# Mutating a minibinder against a phage tail terminator

The target is the tail terminator from an unclassified member of the Caudoviricetes.

Target sequence: MAPRLKLQELLETILGSSEVYFQPGAQVTMDYPAIVYNVDGLDTEWADNLAYKQDVEYQVVVIHRDPDNEVWREVGRLPKSSLQRTQVVGNLNHYYFNISF

Starting binder sequence: NPPYSEENRISLMLTAADHLPGFEDLYLRGSEEDRFRFVERLAREHGLSVERAREVMREYAANYLRAARRQ

Co-folded model of the target and the binder:
């Protein structure tokens, strides 16, 4: 299974729903809580010019109405996950993570 | 009915904002004209008024810069 699809499944499990969107267009209708994630970079590591390892850097945004939700904490516990910032617009809390996967 | 809403469009805009070409060069470091053009494009792409998008982006950028300074 492709690495992104493993991440997709992981995020769906944490969220408890299929409201996990990879690089959605502006026309997507979401229900909340939701997770939106985008490719934010590619980290290529070279060893001896012949072997290399690639991790994809994702911005993962948890969007949730309940400020006491556990979803953002669970996402924060993922390996190589780092909370970067938060923002509240209306009644929606946005939690921005960088996740190397 | 919970169809396509302004709330939804704003959330999508906020997940896209710093991935668009020109966020750092035009919005953060650019002139007022550069910033306006960036916001105008973002608003059009997400079906928001320019005024609403400008207001939301001002708060977004402030949070982004505060987070960057902590690191």
């Amino acid at each position: 299974m492709a690495p992104r699809l493993k991440l997709q499944e992981l995020l769906e499990t944490i969220l408890g729903s299929s409201e996990v969107y990879f690089q959605p267009g502006a026309q997507v209708t979401m229900d909340y809580p939701a997770i939106v994630y985008n490719v934010d970079g590619l980290d290529t590591e070279w060893a001896d010019n012949l072997a290399y390892k690639q991790d994809v850097e994702y911005q993962v945004v948890v969007i949730h109405r309940d400020p006491d939700n556990e979803v953002w904490r669970e996402v924060g516990r993922l390996p190589k996950s780092s909370l970067q910032r938060t923002q509240v617009v209306g009644n929606l809390n946005h939690y921005y993570f960088n996740i190397s996967f | 009915n919970p169809p396509y809403s302004e709330e939804n469009r704003i959330s999508l805009m906020l997940t896209a904002a710093d991935h668009l070409p020109g966020f750092e060069d035009l919005y953060l470091r650019g002139s007022e004209e550069d910033r306006f053009r960036f916001v105008e494009r973002l608003a059009r792409e997400h079906g928001l008024s320019v005024e609403r998008a400008r207001e939301v982006m001002r708060e977004y950028a402030a949070n982004y810069l505060r987070a960057a300074r902590r690191q």

None of these binders was made or assayed; all structures and outcomes are computed predictions.

## Trial 1: I10Q

I10, on the binder's first helix, rests against target V89. Once I10Q is introduced, the design is predicted to bind far more weakly, and the starting design remains the current lead. The variant cannot be placed reliably on the target. A polar amide is probably a poor partner for valine's hydrocarbon side chain.

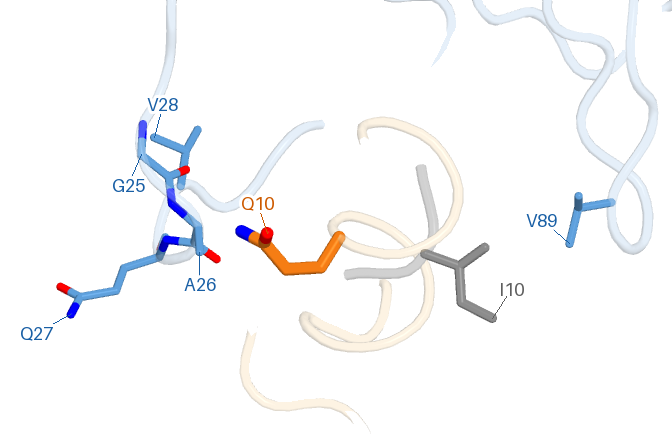
I10Q laid onto the earlier design's pose near target V89 and G25–V28, with the old side chain gray, the new one orange and target residues blue. Only one of the repeated predictions is pictured each time, with dashes for its possible hydrogen bonds; some don't hold up in repeat predictions, and the text doesn't count them.

## Trial 2: T15D/H19N

Further along helix 1, binder T15 touches target V36 and V61, while H19 meets target N38, D40 and Q59, hydrogen-bonding to the last. Computed against the current lead, T15D/H19N is negative for binding and is dropped. Both new residues hydrogen-bond to target N38, and D15 still touches V36, but their contacts no longer include V61, D40 or Q59. Charge beside a valine may be costly, though either mutation could be responsible.

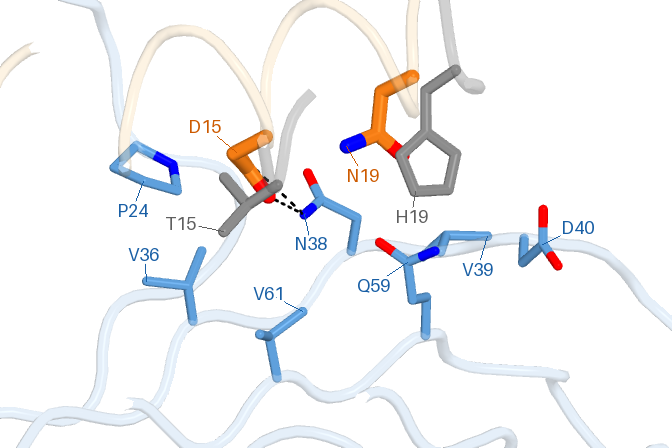
T15D/H19N with target V36, N38, D40, Q59 and V61.

## Trial 3: I10P

Proline now replaces binder I10, the partner of target V89. When you put I10P into the binder, predicted affinity falls far below that of the current lead. No dependable binding mode emerges. Proline lacks the backbone NH that a helix uses for hydrogen bonding, so it may distort helix 1 as well as give up isoleucine's packing.

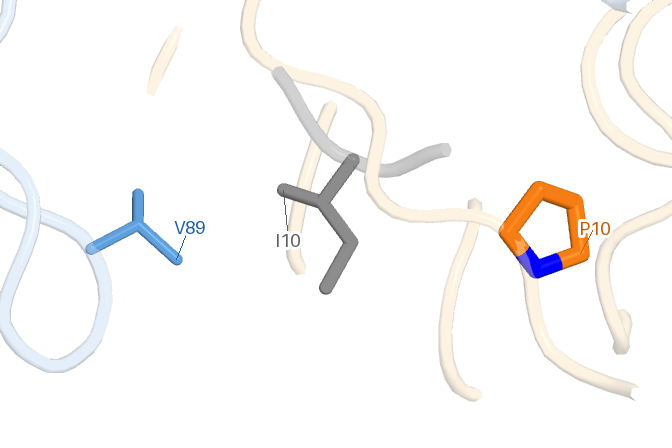
I10P overlaid on the earlier design's pose, beside target V89.

## Trial 4: E7D/E45D

Binder E7, in helix 1, forms a salt bridge with target R65 and leans on L92; E45, in helix 3, only grazes target A26. Carrying E7D/E45D, the binder is impaired in modelled binding relative to the current lead. D7 keeps L92 but loses the salt bridge, and D45 stays peripheral. Aspartate has the same charge but is one carbon shorter, so lost reach at position 7 is a plausible cause, although it is not isolated.

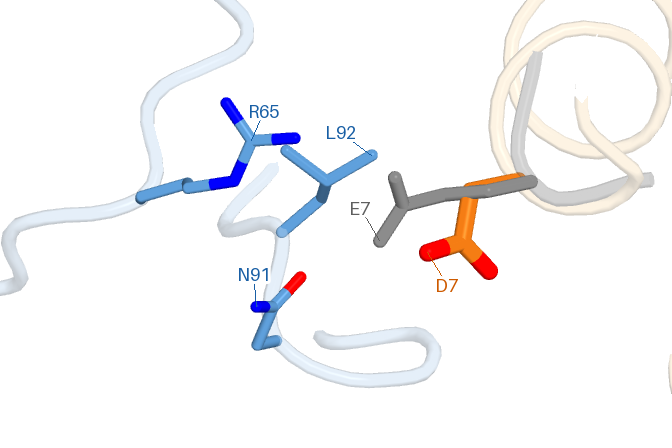
E7D with target R65, N91 and L92.

## Trial 5: N8D/S11I

In helix 1, binder N8 hydrogen-bonds to target Y32 and the backbone of V28 and M30, and S11 hydrogen-bonds to target H94. There is reason to expect that N8D/S11I makes binding much weaker than the current lead's. The new contacts are too uncertain to read. Aspartate cannot donate hydrogen bonds as asparagine does, and isoleucine trades a hydroxyl for bulk; either could matter.

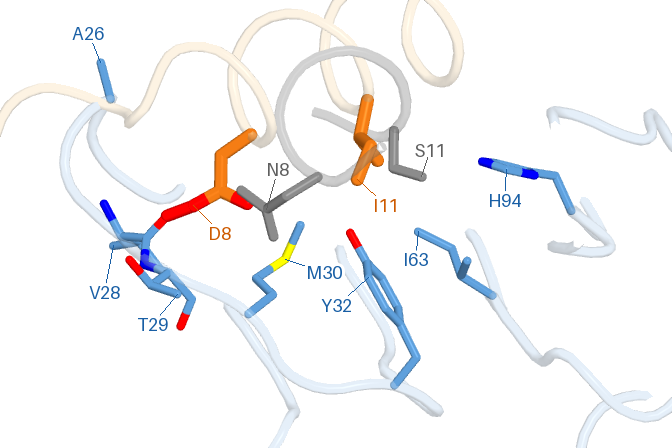
N8D/S11I with target V28, M30, Y32 and H94.

## Trial 6: N63Q

Binder N63, in helix 4, only brushes target R85, T86 and Q87. The binder bearing N63Q underperforms the current lead in predicted binding. The longer Q63 makes no consistent contact with the target, but so small a change in contacts does not explain the loss.

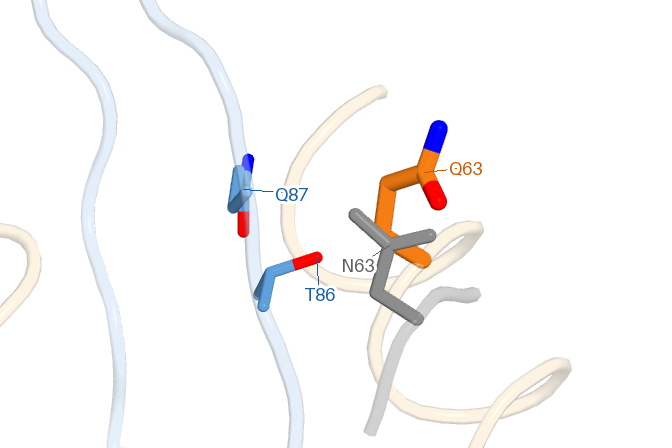
N63Q beside target T86 and Q87.

## Trial 7: S11V/T15G

Binder S11 hydrogen-bonds to target H94, and T15 sits against target V36 and V61. With S11V/T15G introduced, the design becomes a far weaker predicted binder than the current lead. Its position on the target is unresolved. Valine has no hydroxyl, while glycine removes a side chain and tends to loosen helices, so both may contribute.

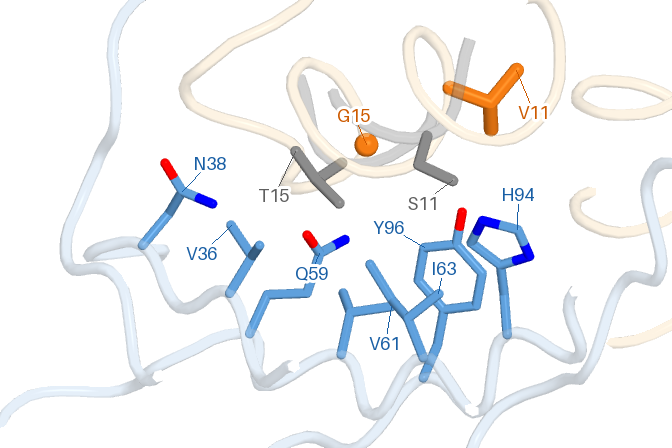
S11V/T15G laid onto the earlier design's pose, with target V36, V61, I63 and H94.

## Trial 8: T15S/H19N

Binder T15 covers target V36 and V61, and H19 reaches target N38, D40 and Q59. Set against the current lead, T15S/H19N has a negative computed effect on binding. No trustworthy contacts can be assigned. Serine lacks threonine's methyl group, which may help it pack against the valines, but H19N is shared with trial 2 and could account for both losses.

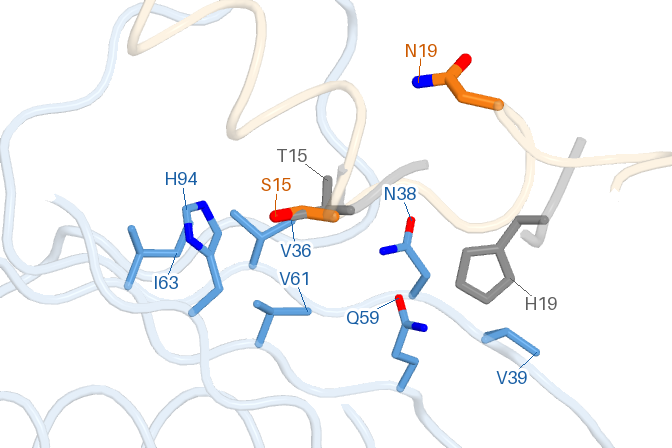
T15S/H19N with target V36, N38, Q59 and V61.

## Trial 9: Y4L

Binder Y4 lies in the loop before helix 1 and touches target Q27. When you put Y4L into the binder, predicted affinity rises sharply, and this variant becomes the current lead.

L4 lies along target Q27, V28 and T29, suggesting that leucine fits this loop better than a broad aromatic ring does. Elsewhere, binder S11 gains packing with target Y32, and binder V56 gains contact with target V89 and a backbone hydrogen bond with Q87. Binder N8, L12 and H19 lose their contacts with target Y32, V28 and D40, respectively. Some of the benefit may therefore come from the whole binder settling differently.

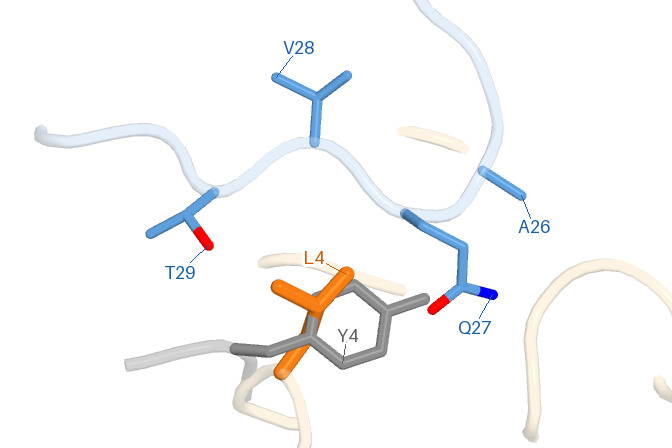
Y4L beside target A26, Q27, V28 and T29.

## Trial 10: N8I/N63H

In the current lead, binder N8 hydrogen-bonds to the backbone of target V28 and M30. Binder N63 now rests on target R85 and hydrogen-bonds to the T86 backbone. Carrying N8I/N63H, the binder is severely impaired in predicted binding and has no well-defined placement. Isoleucine's side chain cannot hydrogen-bond, and histidine may not fit where asparagine did; their effects cannot be separated.

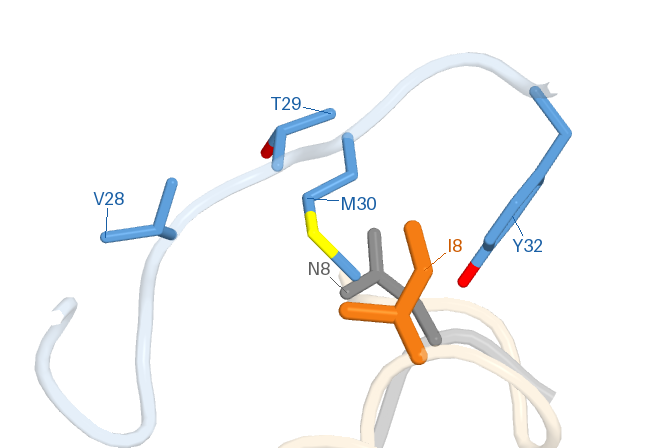
N8I overlaid on the earlier design's pose, with target V28, T29, M30 and Y32.

## Trial 11: D18T/E45T

Binder D18, in helix 1, hydrogen-bonds to target Q59 and forms a salt bridge with R85, while binder E45 skims target A26 and Q27. There is reason to expect that D18T/E45T makes binding stronger, and both mutations join Y4L in the current lead.

Each threonine makes only glancing contact, but binder T15 gains a backbone hydrogen bond with target Q59. An exposed salt bridge can be worth little, because both charges are already well solvated by water. Removing negative charge or reseating helix 1 might help, but the contacts do not settle the cause, and neither mutation can take sole credit.

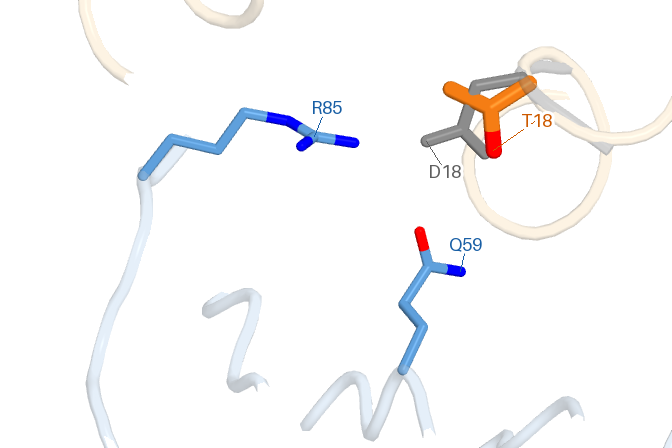
D18T with target Q59 and R85.

## Trial 12: I10V/L12R

Binder I10 touches target V89, and L12, also in helix 1, nestles among target P24, A26 and M30. The binder bearing I10V/L12R is predicted to underperform the current lead by a wide margin.

V10 still meets V89, and R12 keeps leucine's partners while hydrogen-bonding to the backbone of target P24, G25, A26 and V28. Among other shifts, binder N8 trades its bond to target V28 for one to Y32, and binder T15 loses its bond with target Q59. Extra hydrogen bonds may not repay the cost of putting a charge among nonpolar residues, though the smaller V10 could also contribute.

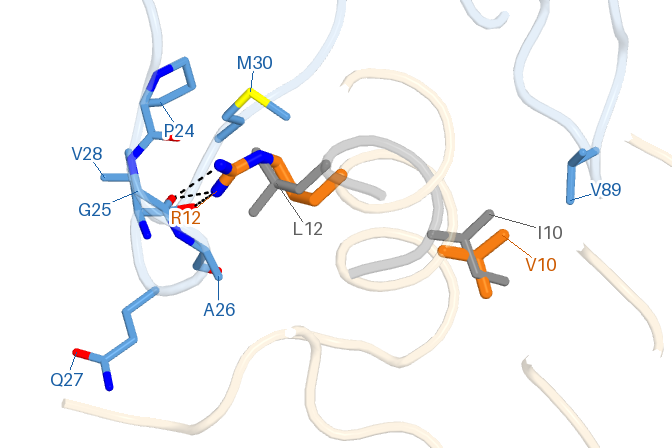
I10V/L12R with target P24–V28, M30 and V89.

## Trial 13: V56Y/N63Y

On helix 4, binder V56 contacts target Q87 and V89, and N63 contacts target R85 and T86. Once V56Y/N63Y is introduced, modelled binding becomes far weaker than the current lead's. No convincing complex is found. Two large rings may be more than the space between this helix and the target strand can hold.

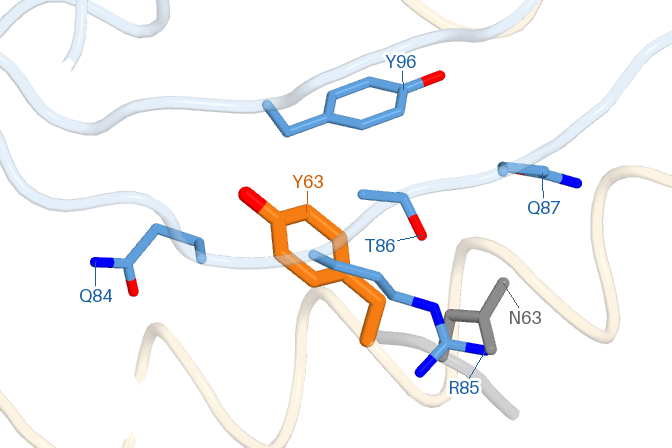
N63Y with target Q84–Q87 and Y96.

## Trial 14: S11N

Binder S11 now hydrogen-bonds to target Y32 and H94 and lies against Y32. Computed against the current lead, S11N is strongly negative for binding, and the bound arrangement becomes uncertain. Asparagine can also hydrogen-bond, so polarity alone appears insufficient. The site probably depends on serine's small size and the placement of its hydroxyl.

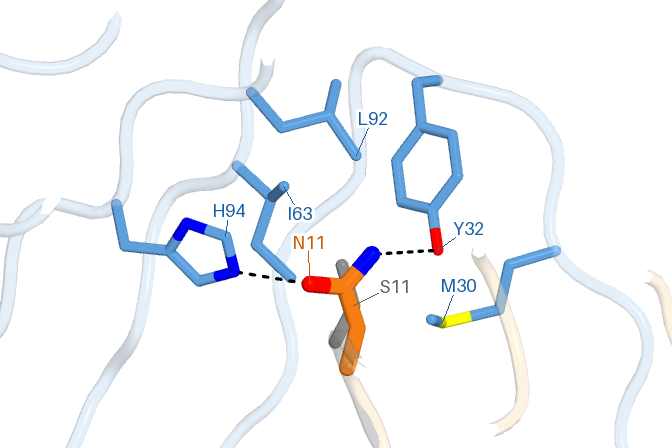
S11N with target M30, Y32, I63, L92 and H94.

## Trial 15: E7P/L14A

Binder E7 pairs with target R65 and touches Y32 and L92. Binder L14, in helix 1, lies against target Q87 and H94 and has a backbone hydrogen bond with Y96. When you put E7P/L14A into the current lead, predicted affinity falls steeply, leaving no reliable contacts to inspect. Proline cannot form the salt bridge and alanine fills much less space than leucine, so either may be the cause.

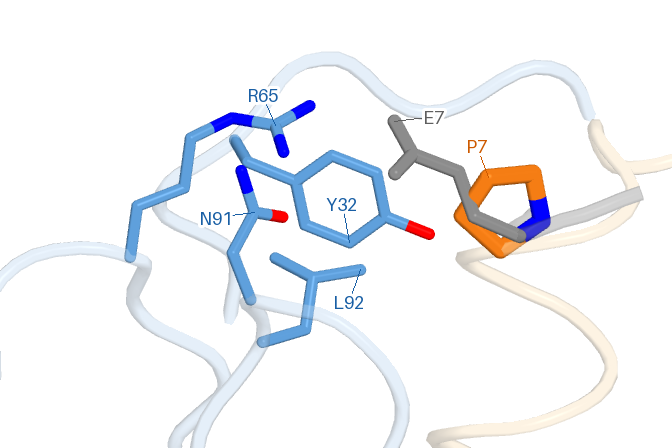
E7P laid onto the earlier design's pose, with target Y32, R65 and L92.

## Trial 16: L14N/Q71Y

Binder L14 sits among target Q87, H94 and Y96, whereas the binder's last residue, Q71, hardly reaches target Q84. Carrying L14N/Q71Y, the binder is greatly impaired in predicted binding relative to the current lead, and its orientation is unclear. Losing leucine's nonpolar packing seems the likelier cause, but Q71Y cannot be excluded.

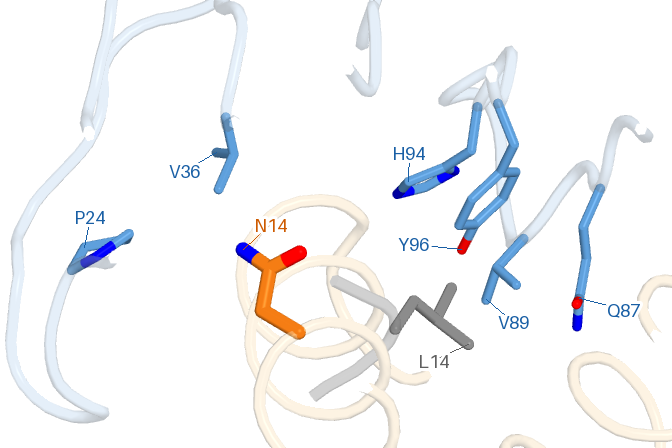
L14N overlaid on the earlier design's pose, with target Q87, V89, H94 and Y96.

## Trial 17: R9P/E59R

Binder R9, in helix 1, only grazes target Q27, and E59, in helix 4, leans on target Q87. R9P/E59R is expected to make binding much weaker than the current lead's. The variant has no credible bound position. Even with few contacts at stake, proline could disrupt helix 1, and the charge reversal at position 59 may add a cost of its own.

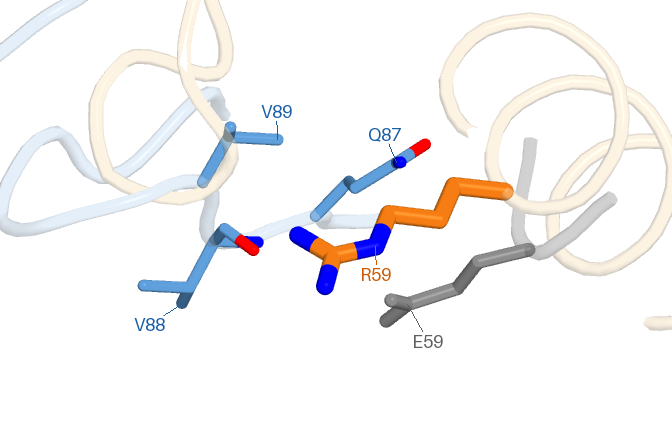
E59R laid onto the earlier design's pose, with target Q87, V88 and V89.

## Trial 18: L14Q/H19M

Binder L14 contacts target Q87, H94 and Y96, while H19 now rests on target N38. The binder bearing L14Q/H19M falls far short of the current lead in predicted binding, and its contacts cannot be established. Together with trials 15 and 16, this suggests a need for nonpolar bulk at position 14, although each of those variants, like this one, carries a second mutation.

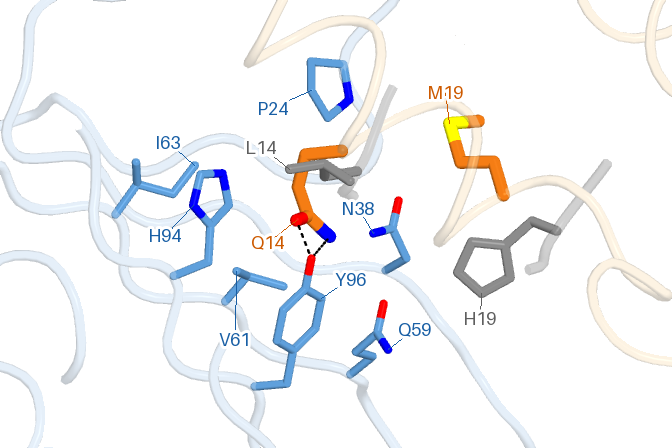
L14Q/H19M with target N38, Q59, H94 and Y96.

## Trial 19: S11V

Valine replaces binder S11, the hydrogen-bond partner of target Y32 and H94, this time with no accompanying mutation. Once S11V is introduced, the design is predicted to bind far less tightly than the current lead.

V11 touches target I63 and makes neither hydrogen bond. Binder L14 loses target H94 and Y96, and binder V56 loses its bond with target Q87. New contacts from binder H19 to target Q59 and binder Y60 to target Q87 apparently do not compensate. As with asparagine, a larger side chain seems unable to stand in for serine's compact hydroxyl.

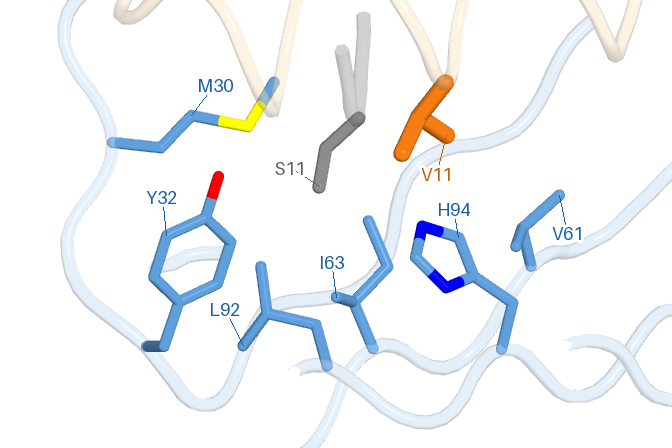
S11V with target Y32, V61, I63 and H94.

## The resulting design

The best design carries Y4L/D18T/E45T. It is predicted to bind far better than the starting design, and its interface is modelled with confidence.

Final sequence: NPPLSEENRISLMLTAATHLPGFEDLYLRGSEEDRFRFVERLARTHGLSVERAREVMREYAANYLRAARRQ

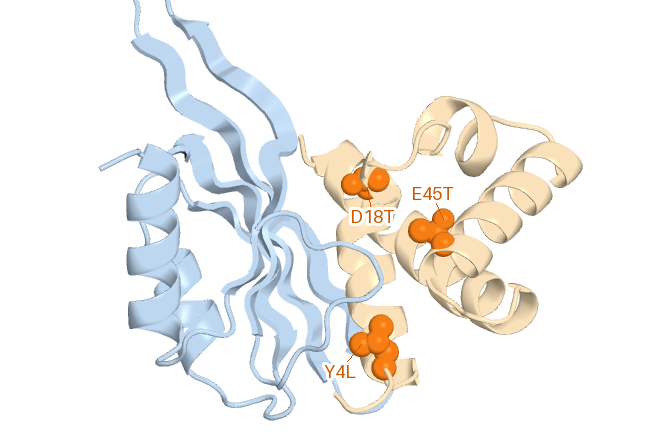
The final complex, with the target pale blue, the binder pale orange and the side chains changed by Y4L/D18T/E45T as orange spheres.

## What this target wants from a binder

The predictions favor an interface built around binder helix 1. Single mutations give the clearest guidance: serine at position 11 for target Y32 and H94, a nonpolar residue such as isoleucine at 10 for target V89, and leucine rather than tyrosine at 4 for the target's Q27–T29 loop.

Paired mutations give softer support to glutamate at 7 for reaching target R65, asparagine at 8 for the target's loop backbone, and leucines at 12 and 14 for the target patches around M30 and H94. They also favor keeping binder T15 over target V36 and V61, and binder H19 by target N38. Threonines at 18 and 45 are favored together, even at the cost of a salt bridge.

Binder helix 4 lines the target's Q84–V89 stretch with V56, E59, Y60, N63, Y64 and R70. Asparagine is favored over glutamine at 63, while positions 60, 64 and 70 are untested.

The predictions argue against enlarging position 11 or putting proline in helix 1. Less directly, they discourage small or polar residues at 14, arginine at 12, and large rings at 56 and 63.